# Side-chain replacements in a nanobody against an SgcJ/EcaC family oxidoreductase

The target was an SgcJ/EcaC family oxidoreductase from Pseudonocardia sp., or possibly one domain of it. Its site combined strands, helices and loops, with hydrophobic side chains interspersed among polar and charged ones.

Target sequence: MTHPRAAKDADVDEIRRIVADIETGFNTKDGELTVRHFAEDGWSIGVTGVRVAGREALLDAHRTALAGPLRDQYARYRVGEIAFLRPDVAIAQKYAFATDPQGRPIELDHTMIALYVLVKDGGRWQVAARQNTMAPR

Starting nanobody: QVQLVEYGGGSVQAGGYLRLSCVASGSFLTDSAVGWYRQAPGKERELVASINFRGSTRYADSVKGRFTISRDNAKNTVYLQMNSLKPEDTAVYYCAAGDPDDPDYIYWGQGTQVTVSS

A model of the two together, with the target as the first chain:
């Protein structure tokens, strides 16, 4: 069955809200918000290739980072392409840009790019996996 | 793969000084937020100092005025200058770096011992 346009628009809006919540959590140092939309068994791979598996482990990792080295770092996220591989499976690109506390961009020697794999389960999109990449400019 | 390595630990007498270095492969540290942590026996690991990619710094109250964190982007290195050392500064010191602009991770070095004797 084809994915109706109206349902696809609602799914895109929900995926964008998921990424916006992660941005808000990062900027307000709210670890819970940064993992809220992860599936319970979801996982993330950071820029060094280390994998953290499970929403509980991600919460601990995010809280440690946001209370430590990332305490005074801020970012703006931009959702790039969203592709629906199935009506209930999506991949999305996210770009992250460093900012000052007022949201003004900071020029760095890299760009952070993330690939999100999302699944819709029980009528709700969740992040099943994330991979971060630090690409040179 | 990125690896963090701490250098510069050792033994000194109270009142002495040490400078720790945190080095990583590639340009990872240039744009990363970096923290120095320490853990003494029987204590929790604590953040001692941090520096963000703008150069903004934070310090634990116990080290303010004695320790200085800095970065040298040309060398992809972050330093912790420790002056006026006290026996209570004795600990293993760890460098840690976070993914820039995303809360995913803290990456830890293996640590370097600092011992301050009376």
């Amino acid at each position: 069955m084809t994915h109706p346009r109206a349902a696809k628009d609602a799914d895109v809006d929900e995926i964008r809200r998921i990424v916006a919540d992660i941005e808000t959590g990062f900027n307000t140092k709210d670890g819970e918000l940064t993992v809220r939309h992860f599936a319970e068994d979801g996982w993330s791979i950071g820029v060094t290739g280390v994998r953290v598996a499970g929403r509980e482990a991600l919460l601990d990792a995010h809280r440690t980072a946001l209370a430590g080295p990332l305490r005074d770092q801020y970012a703006r996220y931009r959702v790039g392409e969203i592709a629906f591989l199935r009506p209930d499976v999506a991949i999305a690109q996210k770009y992250a840009f460093a900012t000052d506390p007022q949201g003004r961009p900071i020029e760095l020697d890299h760009t952070m790019i993330a690939l999100y794999v999302l699944v819709k389960d029980g009528g709700r999109w969740q992040v099943a996996a994330r991979q971060n990449t630090m690409a040179p400019r | 793969q990125v690896q963090l390595v701490e250098y510069g630990g050792g033994s000194v007498q109270a009142g002495g000084y040490l400078r720790l270095s945190c080095v990583a492969s590639g340009s990872f540290l240039t744009d990363s937020a970096v923290g120095w942590y320490r853990q003494a026996p029987g204590k929790e690991r604590e953040l001692v100092a941090s520096i963000n990619f703008r150069g903004s710094t934070r310090y634990a109250d116990s080290v303010k005025g004695r320790f200085t964190i800095s970065r040298d982007n040309a060398k992809n290195t972050v330093y912790l200058q420790m002056n006026s050392l006290k026996p209570e500064d004795t600990a293993v010191y760890y460098c840690a770096a976070g993914d820039p602009d995303d809360p995913d991770y803290i990456y830890w070095g293996q640590g370097t011992q600092v011992t301050v004797s009376s």

Residues are numbered sequentially along each chain, without an antibody numbering scheme. All structures and binding outcomes here were computed, not measured. Each variant was built on and compared with the incumbent, the best design up to that point, and every replacement was in the nanobody.

## A33G

A33G improved predicted binding and became the incumbent. In CDR1, A33 had rested against target P69, L70 and Q73, whereas glycine only grazed P69 and Q73. Losing a methyl group may have let the neighboring loops settle differently, but the contacts offered no clear explanation.

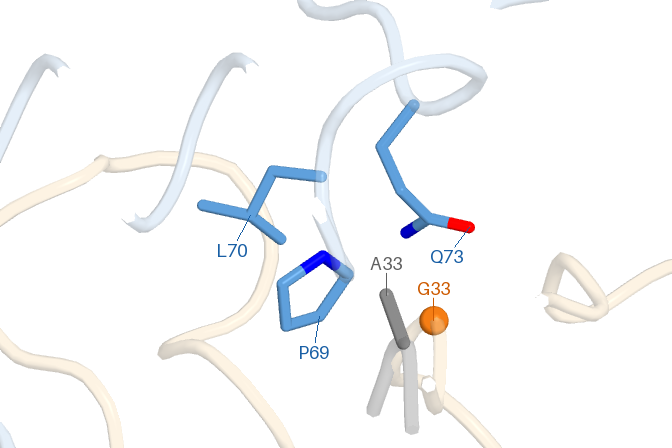
A33G beside target P69, L70 and Q73, with the old side chain in gray, the new one in orange and target residues in blue. Throughout, dashed lines are the polar contacts of just the one model drawn; the text counts only contacts that most of the models share.

## D104T

D104T greatly reduced predicted binding and was discarded. This CDR3 aspartate had hydrogen-bonded to target S44 and N132 and formed a salt bridge with R130. The variant could not be placed reliably on the target, suggesting that a neutral threonine could not substitute for the carboxylate.

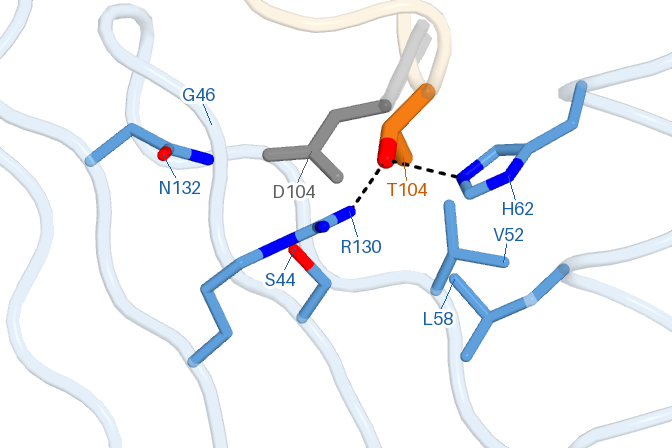
D104T with target S44, H62, R130 and N132.

## Y105N

Y105N, in CDR3, ranked better and was kept. Tyrosine had lain against target V50 and V52. Asparagine retained only V52, while binder W108 gained contact with target T64. The aromatic ring was evidently dispensable, and a smaller residue may have eased the loop's fit.

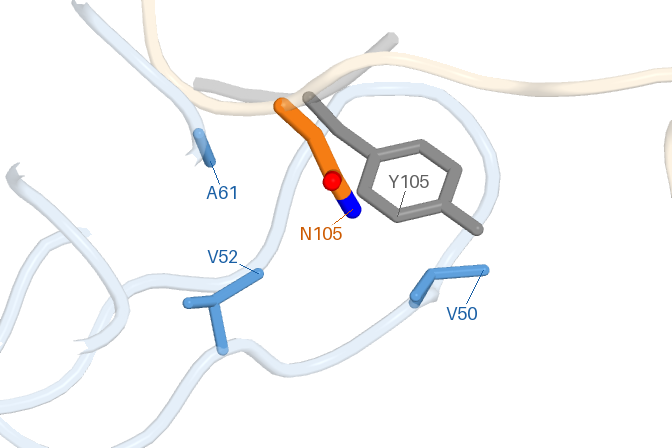
Y105N near target V50, V52 and A61.

## D101L+I106S+Y107N

The predicted effect of D101L+I106S+Y107N, all in CDR3, was negative, so the incumbent stayed. Leucine gave up a backbone hydrogen bond to target Y77 but extended the contact with A98 to F97, L108, T111 and M112. Binder I106 had packed against target T64, A65 and P69, and Y107 against T48 and V50; their smaller, polar successors hardly reached the target. That lost packing may have outweighed any gain.

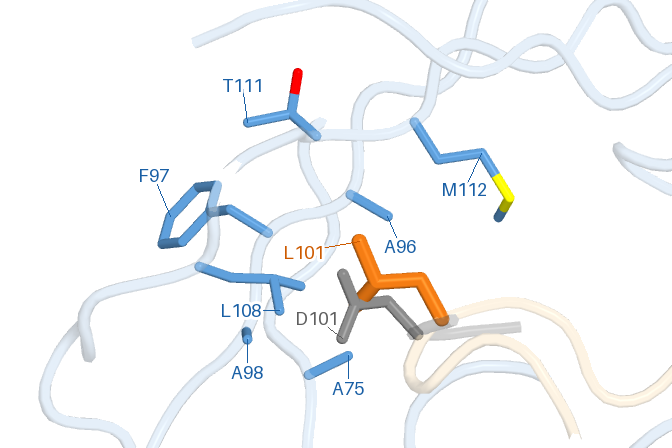
D101L, from the combined variant, among target F97, A98, L108, T111 and M112.

## D101L

D101L alone was predicted to stabilize the complex and was carried forward. The backbone bond to target Y77 again disappeared, but leucine met A98, L108, T111 and M112, and binder D99 gained a hydrogen bond to target H110. This largely nonpolar patch probably suited a hydrocarbon better than a charge. The result also implicated I106S, Y107N or both in the preceding loss.

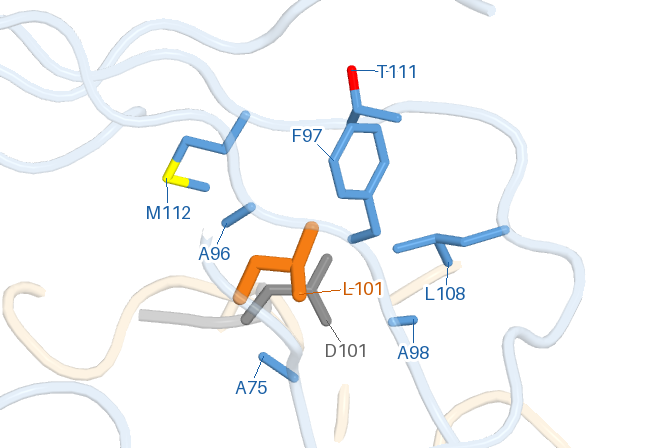
D101L with target A98, L108, T111 and M112.

## F53V

F53V left predicted binding essentially unchanged and was not adopted. In CDR2, phenylalanine had touched target Q73, I106 and L108, and valine kept all but I106. The ring's extra reach seemed to add little.

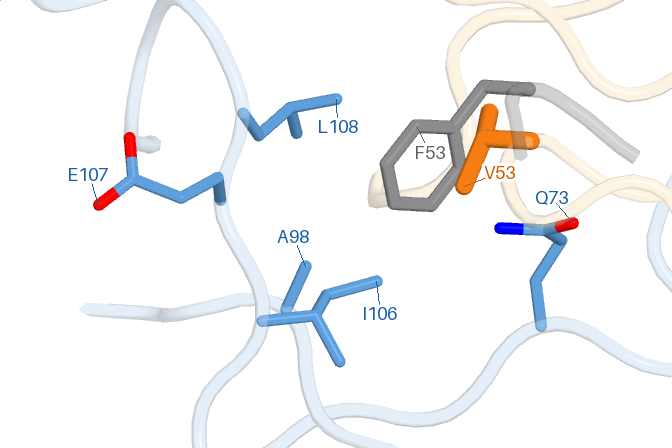
F53V beside target Q73, I106 and L108.

## N52Y

N52Y ranked far worse and was rejected. This CDR2 asparagine had hydrogen-bonded to the backbone of target D72. Tyrosine lost that bond and lay against target L108 instead, with framework contacts also changing as the pose shifted. The bulky ring probably could not fit where the small amide had sat.

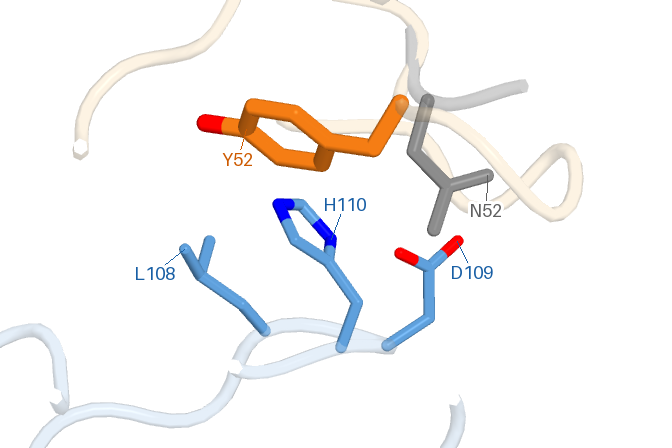
N52Y near target L108, D109 and H110, with the old binder laid onto the new pose.

## G98A

The predicted effect of G98A was positive, and it joined the incumbent. The CDR3 glycine had only brushed target P69 and L70, whereas alanine packed against L70. The added methyl plausibly filled a small hydrophobic gap, even as binder D102 lost a hydrogen bond to target N132.

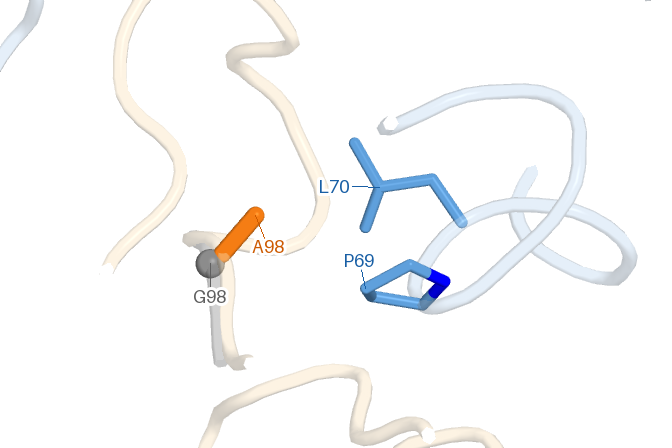
G98A next to target P69 and L70.

## N52I+P100F+D102V

N52I+P100F+D102V was predicted to destabilize the complex and was dropped. Isoleucine stayed near target D72 but lost the hydrogen bond to its backbone. In CDR3, phenylalanine left proline's partner Q73, kept L108 and added H110, T111 and M134. Valine moved to target M112 and N132, giving up aspartate's bond to the V47 backbone. The new packing may not have repaid the lost bonds, though no single replacement could be blamed.

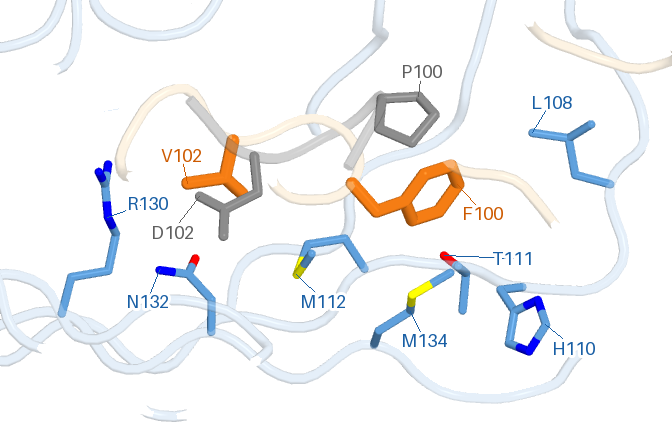
P100F+D102V with target L108, H110, M112, N132 and M134.

## S50E+F53Y+D104I

With S50E+F53Y+D104I, predicted binding fell sharply, and the incumbent stood. In CDR2, glutamate added a salt bridge to target R71, while tyrosine kept Q73 and I106 but lost L108. Isoleucine touched target T34 and H62, replacing aspartate's bonds to S44, H62, R130 and N132. Given the D104T result, losing that polar network was the likeliest cause.

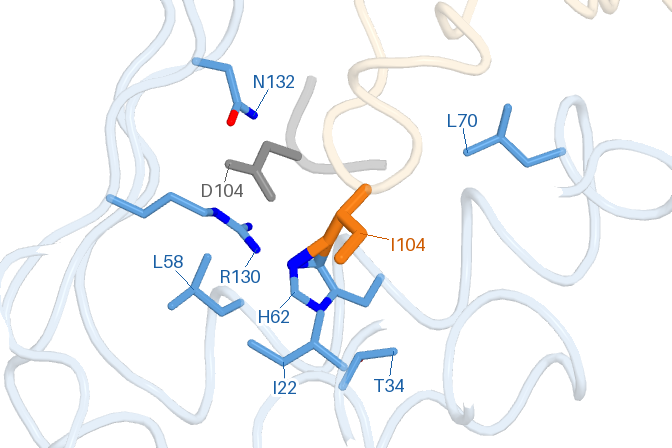
D104I among target T34, H62, R130 and N132.

## R58S

R58S ranked about level with the incumbent and was not retained. The CDR2 arginine had formed a salt bridge with target D72 while sitting near the positively charged R71. Serine simply touched R71. Removing an attraction and a repulsion together may have balanced out.

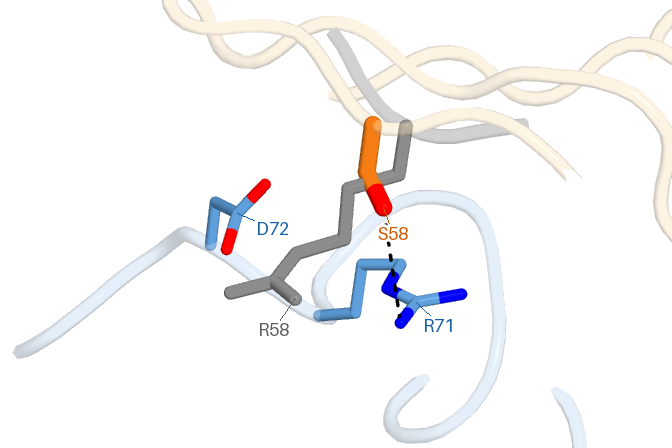
R58S beside target R71 and D72.

## F28P+F53I+Y107L

F28P+F53I+Y107L reduced predicted binding and was set aside. In CDR1, F28 had only skimmed target T48, and proline made no lasting contact. Isoleucine at 53 kept target Q73 and I106 but lost L108. Leucine at 107 lost tyrosine's hydrogen bond to T48 and its packing against T48 and V50. That loss was a plausible cause, although proline could also have distorted CDR1.

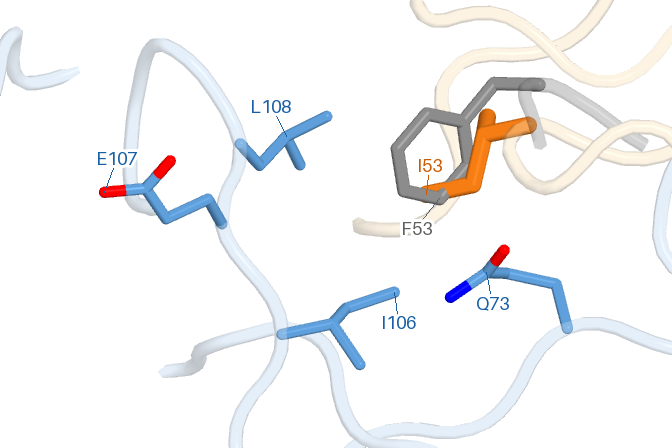
F53I near target Q73, I106 and L108.

## L101F

L101F had a neutral predicted effect, so leucine remained. Phenylalanine kept leucine's partners on the target and added A96 and H110. The patch apparently accepted either hydrophobic residue without rewarding extra bulk.

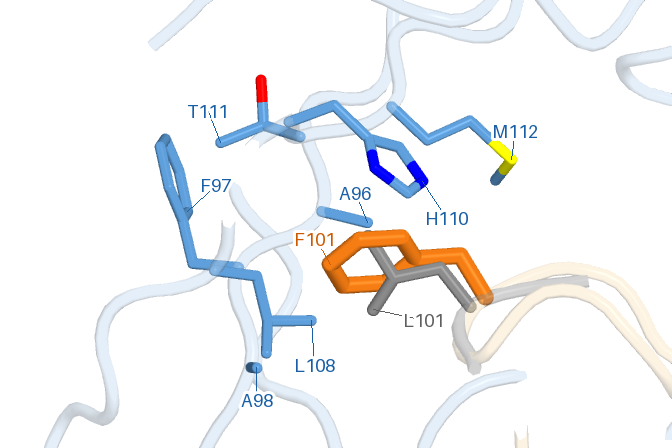
L101F against target A96, F97, A98, L108, H110, T111 and M112.

## D31N+F53V+R58S

D31N+F53V+R58S improved predicted binding, and all three replacements were carried forward. In CDR1, D31 had sat close to the like-charged target D109; asparagine hydrogen-bonded to it while staying against L108. Valine at 53 retained only target Q73, and serine at 58 made glancing contact with R71 and D72. Since F53V and R58S had each been neutral, relief of charge repulsion was an appealing explanation, but D31N was never tested alone.

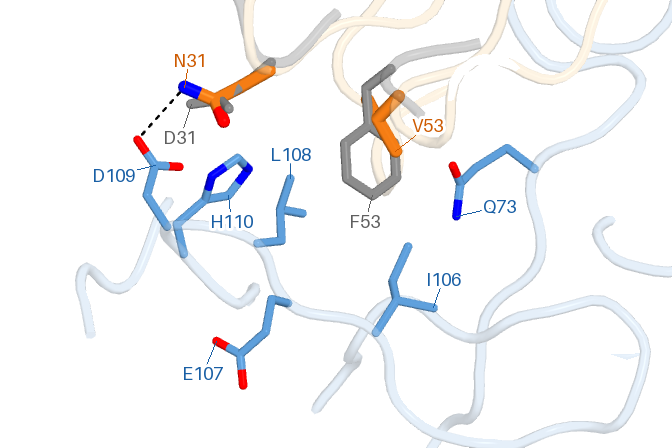
D31N+F53V with target Q73, I106, L108 and D109.

## R54Y

Predicted binding was unchanged by R54Y, and arginine stayed. Both residues reached from CDR2 to target I106, suggesting that either a long aliphatic stem or a ring could supply this contact.

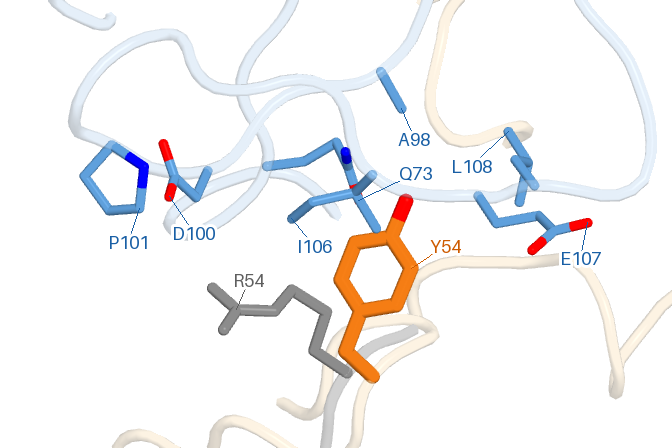
R54Y near target D100, P101 and I106.

## R54D

R54D ranked worse and was not kept. Aspartate lost the contact with target I106 and found no steady partner. Because neutral tyrosine had been tolerated, short reach or a negative charge near target D100 was a likelier cause than the missing positive charge.

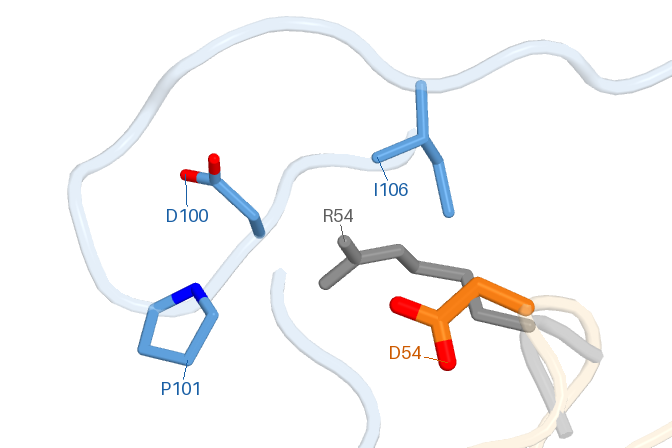
R54D with target D100, P101 and I106.

## The final design

The overall best design carried D31N+A33G+F53V+R58S+G98A+D101L+Y105N. It ranked far better than the starting nanobody, and its interface was predicted with confidence.

Final sequence: QVQLVEYGGGSVQAGGYLRLSCVASGSFLTNSGVGWYRQAPGKERELVASINVRGSTSYADSVKGRFTISRDNAKNTVYLQMNSLKPEDTAVYYCAAADPLDPDNIYWGQGTQVTVSS

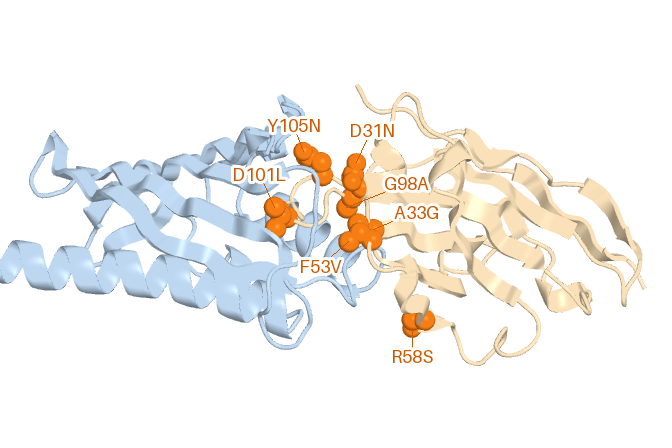
The final complex, with the target in pale blue, the binder in pale orange and side chains that differ from the start as orange spheres.

## What this target wants from a binder

CDR3 carried most of the modelled interface. The predictions favored aspartate at binder position 104, paired with target R130 and hydrogen-bonded to S44, H62 and N132. They also favored leucine or phenylalanine at 101, facing target A98, T111 and M112, and alanine at 98 against L70. Smaller residues were preferred at 33 (glycine) and 105 (asparagine).

In CDR2, the predictions favored keeping N52 for its bond to the target D72 backbone, and a side chain at 54 long enough to reach target I106. Positions 53 and 58 tolerated smaller residues. On evidence from combined replacements only, they favored a neutral amide at 31 beside target D109, and keeping binder D102, I106 and Y107.

The changes to avoid, by these predictions, were removing the carboxylate at 104, placing a bulky ring at 52 and putting aspartate at 54 or 101. Extra contacts did not by themselves improve predicted binding: hydrophobic residues were favored on nonpolar patches, provided the key polar partners stayed paired.